Refining a nanobody against ribosomal protein bS18

The target is bS18, a protein of the small subunit of the bacterial ribosome.

Target sequence: MAFKKKFAPRRKFCRFCADKELPIDYKRADILRDFITERGKIIARRITGTCAHHQRVLTREIKRARQMALLIYTATHSSDVKKKSIL

Starting nanobody: EVQLVESGGGLVQPGGSLRLSCTASGMISRTNFMGWYRQAPGNQRELAATILSRGTTIYADSVKGRFTISRDKNTVYLQMNSLKPEDTAVYYCHLIEIDDDDDANDYWGQGTQVTVSS

Co-folded model of the target and the binder:
Amino acid sequence: MAFKKKFAPRRKFCRFCADKELPIDYKRADILRDFITERGKIIARRITGTCAHHQRVLTREIKRARQMALLIYTATHSSDVKKKSIL
Amino acid sequence: EVQLVESGGGLVQPGGSLRLSCTASGMISRTNFMGWYRQAPGNQRELAATILSRGTTIYADSVKGRFTISRDKNTVYLQMNSLKPEDTAVYYCHLIEIDDDDDANDYWGQGTQVTVSS
Repeated sequence: MAFKKKFAPRRKFCRFCADKELPIDYKRADILRDFITERGKIIARRITGTCAHHQRVLTREIKRARQMALLIYTATHSSDVKKKSIL
Repeated sequence: EVQLVESGGGLVQPGGSLRLSCTASGMISRTNFMGWYRQAPGNQRELAATILSRGTTIYADSVKGRFTISRDKNTVYLQMNSLKPEDTAVYYCHLIEIDDDDDANDYWGQGTQVTVSS
């Protein structure tokens, strides 16, 4: 029987707790993009290990970035993404 | 299946440098987190550094300014400078690959020993 090491990161390994200089800010779409999938879905904290507090802040700022057209909400085709101007 | 191949560990004097590398073999999703965790004897595994798929780098406070993580496609590098005895640990490459269905897979390397001793 093959052993598959499939472990979720422990919660005390929240990256925002570990690196307090890492901003969670809707104006930093370059950082926020790393916490959404290619389709624009917010990555669950169970996957990233982000603590509950930072996940709430992250979700809020991603939603603000979507409202300000700095992040796409959802893309079903890559051509739709290429027409968007990035500031 | 993804395999992680680590290299670059060894014995080094305090103040010295080492460069770790880890290559993910196989196909991985575009959304992924790669990095390094470390575990000293008798301690729990802790984050050292991680690089996210679009280039965001994250460092634990204990290594910030001394370690630099970088990435070339499926290979991640950890440049470790100004090494201290407290950096002695087994360093594990870690990959989380995330698909668009909010499913994810974690992969761990077998670990490479870094020993900082005079």

Numbering runs sequentially along each chain, not by an antibody scheme. All structures and binding effects here come from calculation, not experiment.

The starting nanobody lays CDR2 against target Asp34 and the patch around Arg15, Asp19 and Leu22. CDR1 reaches target Phe35 and Glu38, while CDR3 covers Ile43 and Ile47. Framework Tyr37 rests on target Phe13, and Lys64 forms salt bridges with target Asp19 and Glu21. This design is the current lead until another beats it.

Step 1. The nanobody takes glutamine in place of Arg54 and glycine in place of Asp102. Arg54, in CDR2, packs against target Arg33 and Asp34 and hydrogen-bonds to Asp34 through its backbone; Asp102, in CDR3, grazes target Lys41, Ile42 and Ile47. Predicted affinity falls sharply. No reliable pose emerges, so contacts cannot explain the loss.

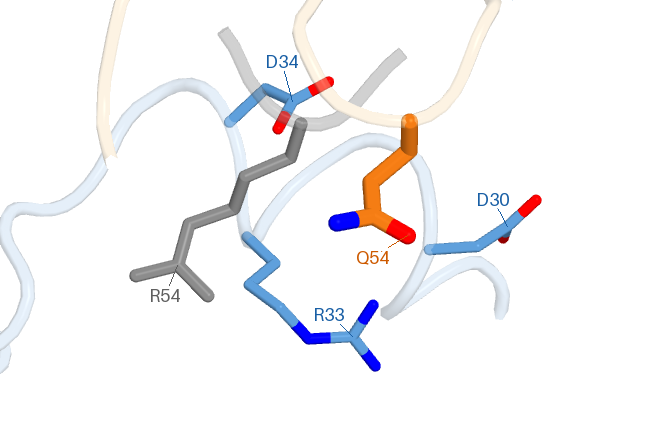
Glutamine in place of Arg54 near target Arg33 and Asp34, with the old side chain gray, the new one orange and target residues blue. Each close-up shows one of several predicted models, with close polar atoms joined by dashes; the text counts only contacts that most of the models share.

Step 2. Next come aspartate in place of Thr31 and glycine in place of Arg54. Thr31, in CDR1, brushes target Ile36, Thr37, Glu38 and Ile43, while Arg54 lies near the like-charged target Arg33. Predicted affinity is much lower, and the pose is uncertain. Repulsion between the aspartate and target Glu38 is one possible cause.

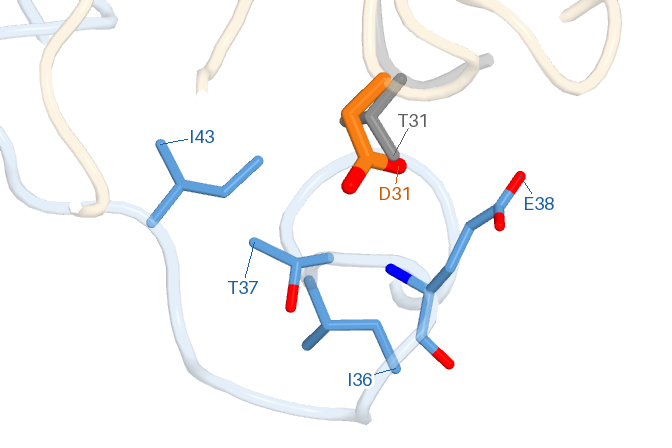
Aspartate in place of Thr31, overlaid on the earlier pose, near target Ile36, Thr37, Glu38 and Ile43.

Step 3. CDR2 gets valine in place of Leu52, which packs against target Asp34 and Phe35. Predicted affinity rises, making this the current lead. Valine keeps only the Asp34 contact, and the pose shifts. Nanobody Phe33 reaches target Ile43, Leu47 meets target Ala18, and Tyr37 hydrogen-bonds to the backbone of target Phe13, although Ser53 and Asp100 each lose a hydrogen bond. The shorter side chain may let the nanobody settle more favorably.

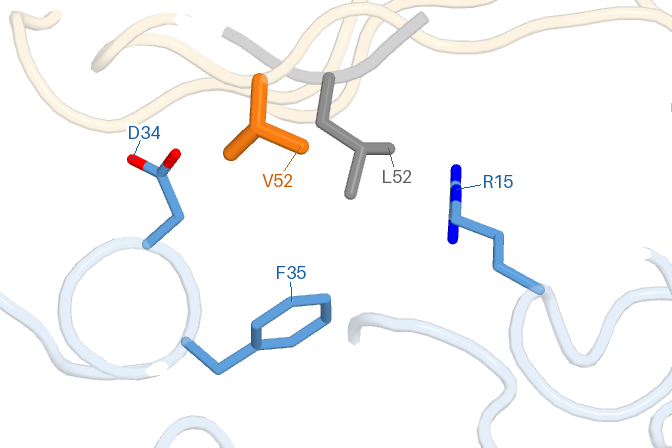
Valine in place of Leu52, with target Arg15, Asp34 and Phe35.

Step 4. Glutamine in place of Arg54, which lies against target Arg33 and Asp34, now comes alone. This is predicted to destabilize the complex greatly. Glutamine keeps the Asp34 contacts, but nanobody Tyr37 loses its hydrogen bond and Asp61 leaves target Lys20. Removing a like-charge pairing is evidently not enough, and the local contacts do not explain these distant losses.

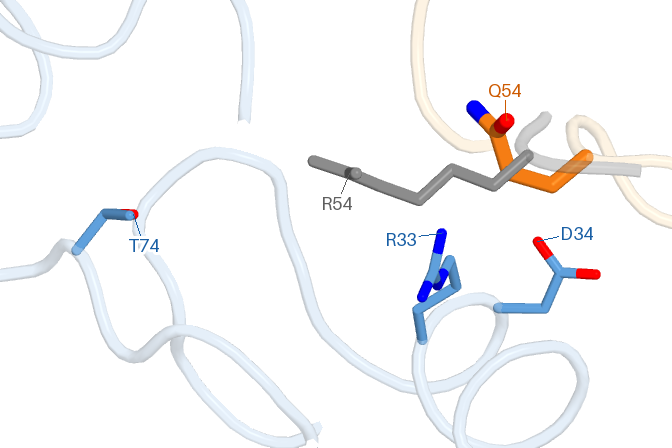
Glutamine in place of Arg54, with target Arg33, Asp34 and Thr74.

Step 5. This step combines aspartate in place of Thr31, leucine in place of Val52 and serine in place of Thr56. Thr31 grazes target Glu38, Val52 rests on target Asp34, and Thr56, also in CDR2, packs against target Ile31 and hydrogen-bonds to Asp34. Predicted affinity falls steeply, with no dependable pose. Undoing the valine gain may contribute, but the changes cannot be separated.

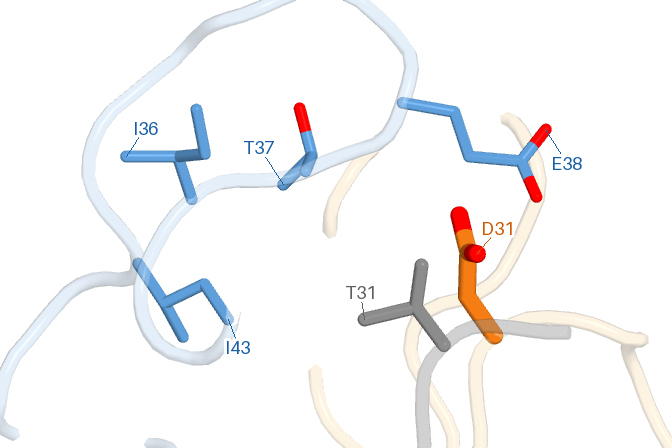
Aspartate in place of Thr31, superimposed on the earlier pose, beside target Ile36, Thr37, Glu38 and Ile43.

Step 6. The change is glycine in place of Ser53, a CDR2 residue now in only faint contact with target Asp34. Predicted affinity is far lower. Glycine makes similarly faint contact, but neighboring Arg54 loses its backbone hydrogen bond to Asp34. Serine may hold the loop in a shape that flexible glycine cannot.

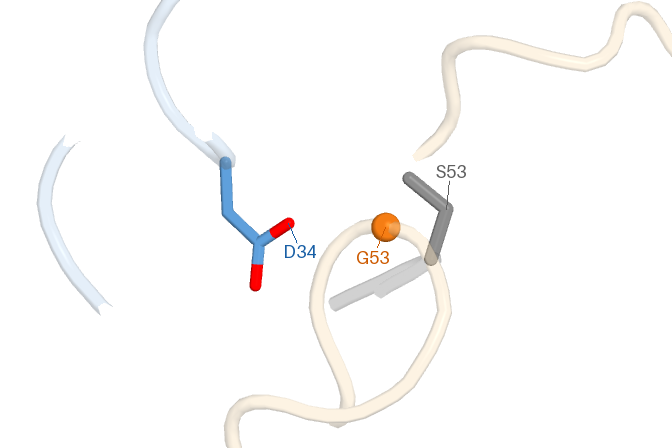
Glycine in place of Ser53, next to target Asp34.

Step 7. The variant has asparagine in place of Arg30, glycine in place of Arg54 and serine in place of Thr56. Arg30, in CDR1, lies against target Glu38, and the other two hold target Asp34. Together they are predicted to destabilize the complex severely, and no trustworthy pose results. Losing a positive charge near Glu38, or threonine's methyl group, could matter.

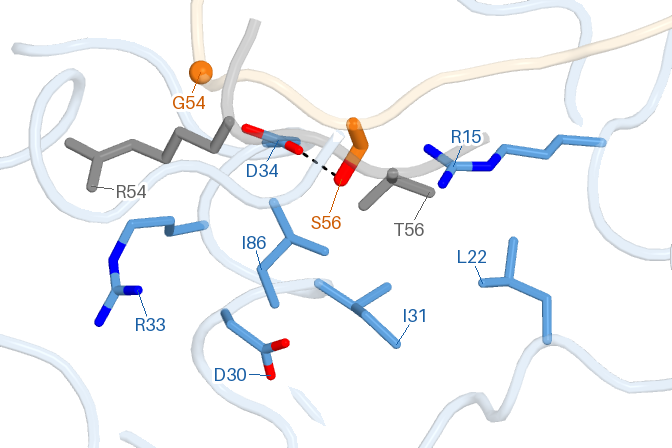
Serine in place of Thr56 and glycine in place of Arg54, with target residues including Ile31, Arg33 and Asp34.

Step 8. CDR3 receives asparagine in place of Ile96, which packs against target Ile47. Predicted affinity drops a long way. Asparagine only skims target Arg15, Ile47 and Thr48, while nanobody Phe33, Tyr37 and Arg54 each lose a contact. A polar amide probably substitutes poorly in this hydrophobic pairing.

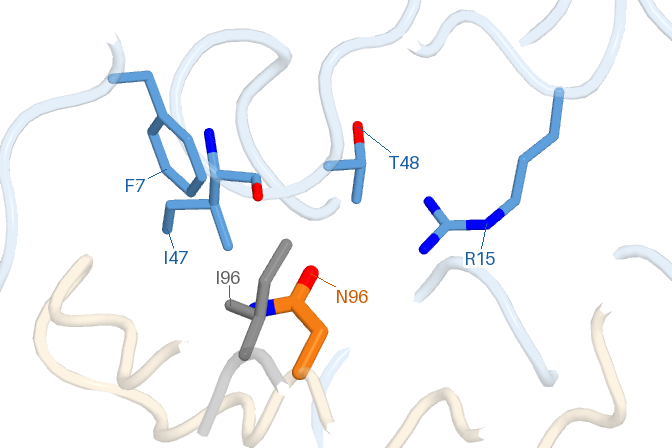
Asparagine in place of Ile96, with target Arg15, Ile47 and Thr48.

Step 9. Here the changes are arginine in place of Thr31, at the edge of target Glu38, and alanine in place of Tyr59, whose CDR2 backbone hydrogen-bonds to target Asp19. Predicted affinity is lower. Alanine keeps that bond, and arginine gains a salt bridge to Glu38 and hydrogen bonds to the target backbone. However, the pose shifts: nanobody Arg30 leaves Glu38, and Phe33 trades target Ile43 and Thr48 for Asp34. The new bonds may not repay the displaced packing.

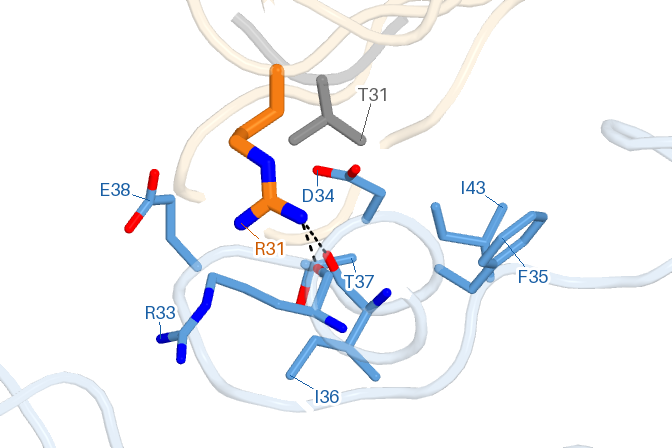
Arginine in place of Thr31, with target Arg33, Ile36 and Glu38.

Step 10. The nanobody takes glycine in place of Thr31, which brushes target Ile36, Glu38 and Ile43, and aspartate in place of His94, which grazes target Arg15 from CDR3. Predicted affinity falls heavily. Glycine barely reaches Glu38, and aspartate finds no lasting partner. The pose moves, giving nanobody Asp106 a salt bridge to target Arg11 but costing Tyr37 its hydrogen bond. Either original residue may help position the nanobody.

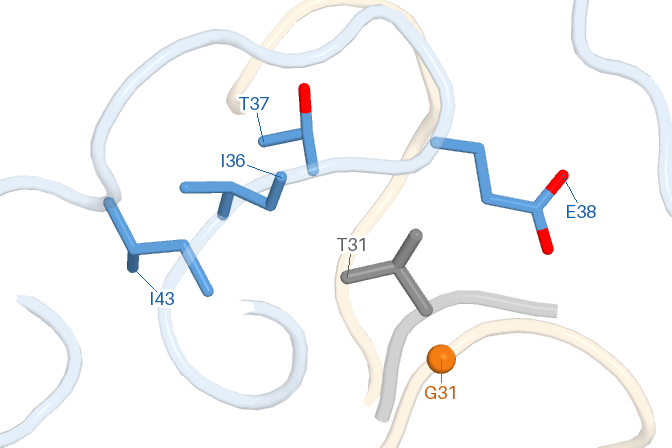
Glycine in place of Thr31, near target Ile36, Thr37, Glu38 and Ile43.

Step 11. Aspartate in place of Thr31 and glycine in place of Arg54 return, joined by glutamate in place of Asp100. The first two sites border target Glu38 and Asp34 respectively; Asp100, in CDR3, sits near Glu38 and makes a backbone hydrogen bond to target Arg39. Predicted affinity is far lower, and the pose is unresolved. Every variant with Asp31 has fared badly, which suggests repulsion without isolating it.

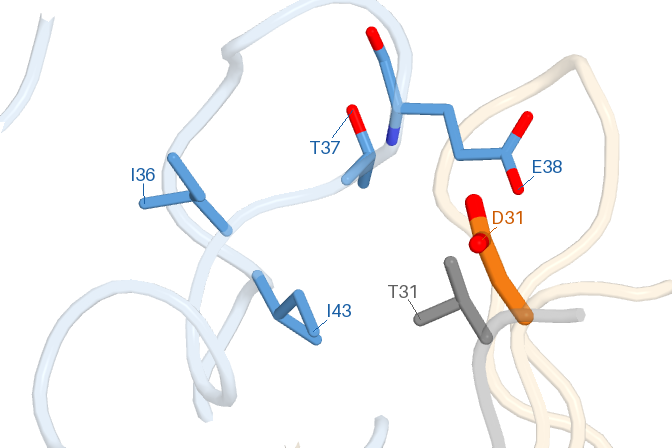
Aspartate in place of Thr31, laid over the earlier pose, with target Ile36, Thr37, Glu38 and Ile43.

Step 12. Glycine in place of Arg54, against target Arg33 and Asp34, is paired with serine in place of Asp106, a CDR3 residue without steady target contact. The pair is predicted to stabilize the complex and becomes the current lead. Glycine just touches Asp34, and serine has no steady partner. Nanobody Gln44 gains target Arg10, while Phe33 loses target Thr48. Relief of charge repulsion cannot be the whole story, since glutamine removed that charge too, and neither change can claim the gain alone.

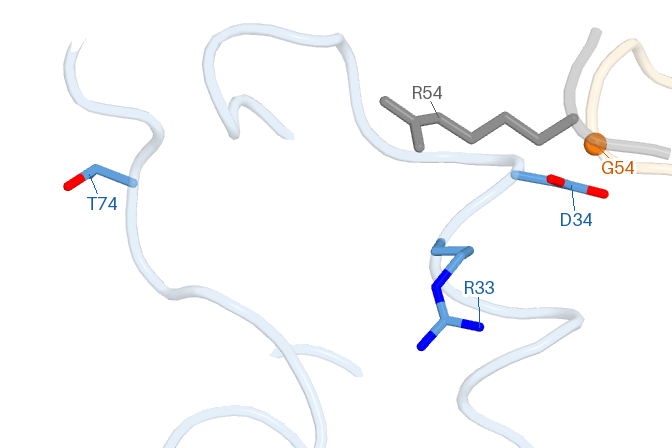
Glycine in place of Arg54, with target Arg33, Asp34 and Thr74.

Step 13. CDR2 takes alanine in place of Gly54, which skims target Asp34, and phenylalanine in place of Ile58, which nestles against target Arg15, Asp19 and Leu22. Predicted affinity is much lower, with no credible pose. The aromatic ring may be too bulky for this patch, though alanine could also be responsible.

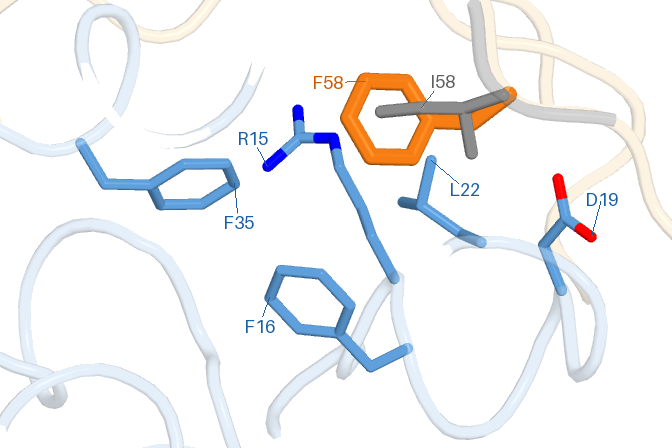
Phenylalanine in place of Ile58, with target Arg15, Asp19 and Leu22.

Step 14. The change is alanine in place of Thr50, a CDR2 residue that packs against and hydrogen-bonds to target Arg15. Predicted affinity falls markedly. Alanine makes no steady contact, the pose shifts, and nanobody Gln44, Asp61 and Asp100 lose interactions. Threonine's hydroxyl and methyl groups probably anchor the nanobody on Arg15.

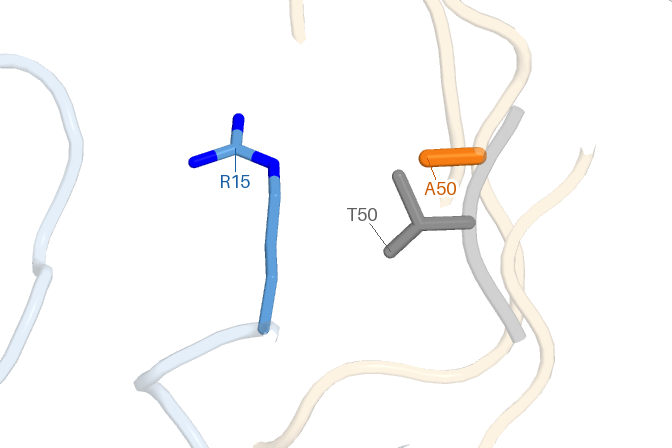
Alanine in place of Thr50, beside target Arg15.

Step 15. This variant carries tryptophan in place of Phe33, proline in place of Gly54 and alanine in place of Asp100. Phe33 packs against target Phe35 and Ile43, Gly54 borders target Asp34, and Asp100 hydrogen-bonds to target Arg39 through its backbone. The set is predicted to destabilize the complex greatly and yields no reliable pose. Tryptophan may crowd the interface, or proline may distort CDR2.

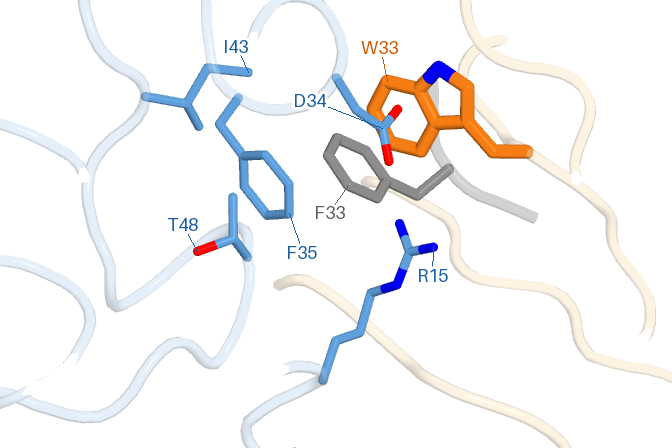
Tryptophan in place of Phe33, with target Phe35, Ile43 and Thr48.

Step 16. The changes are threonine in place of Met27, glutamate in place of Asp100 and tyrosine in place of Asp101. Met27, in CDR1, has no steady target contact; Asp100 lies by target Glu38 and Arg39; and Asp101 forms a salt bridge with Arg39. Predicted affinity is higher, and all three are kept. Threonine stays clear of the target, glutamate preserves the backbone bond, and tyrosine merely brushes Arg39. With a salt bridge lost, the contacts do not explain the gain.

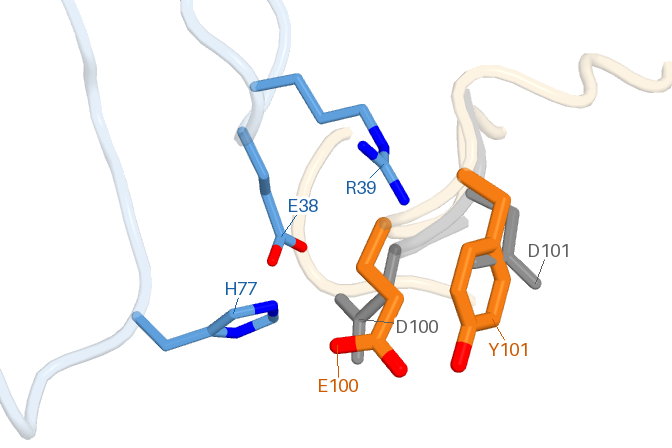
Glutamate in place of Asp100 and tyrosine in place of Asp101, with target Glu38, Arg39 and His77.

This design is the best overall, carrying Thr27, Val52, Gly54, Glu100, Tyr101 and Ser106. Its predicted affinity is far higher than the starting design's, and its interface is modelled with confidence.

Final nanobody: EVQLVESGGGLVQPGGSLRLSCTASGTISRTNFMGWYRQAPGNQRELAATIVSGGTTIYADSVKGRFTISRDKNTVYLQMNSLKPEDTAVYYCHLIEIDEYDDANSYWGQGTQVTVSS

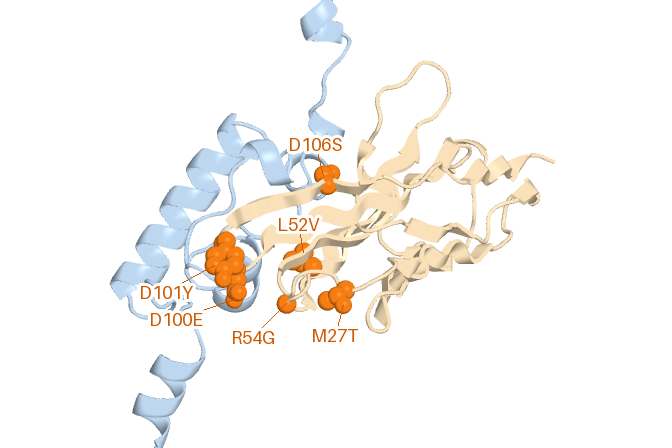
The final complex, with the target pale blue, the nanobody pale orange and side chains that differ from the start as orange spheres.

The predictions favor a binder that holds target Arg15 with a small hydroxyl side chain at position 50, beside Ile58. Around target Asp34 they favor compact valine at 52, serine at 53 and hydrogen-bonding threonine at 56, with glycine at 54 favored only alongside Ser106. The best model covers target Phe35, Ile43 and Ile47 with hydrophobic Phe33, Ile96 and Ile98. Its framework contributes too, with Tyr37 and Trp108 on target Phe13 and Lys64 pairing with target Asp19 and Glu21.

The clearest things to avoid are alanine at 50, glycine at 53, glutamine at 54 and asparagine at 96. Replacing Thr31, or adding bulk at 33 or 58, also looks unfavorable, though these were tried only in combination. Overall, the predictions favor preserving close packing and CDR2 hydrogen bonds over adding salt bridges at the rim.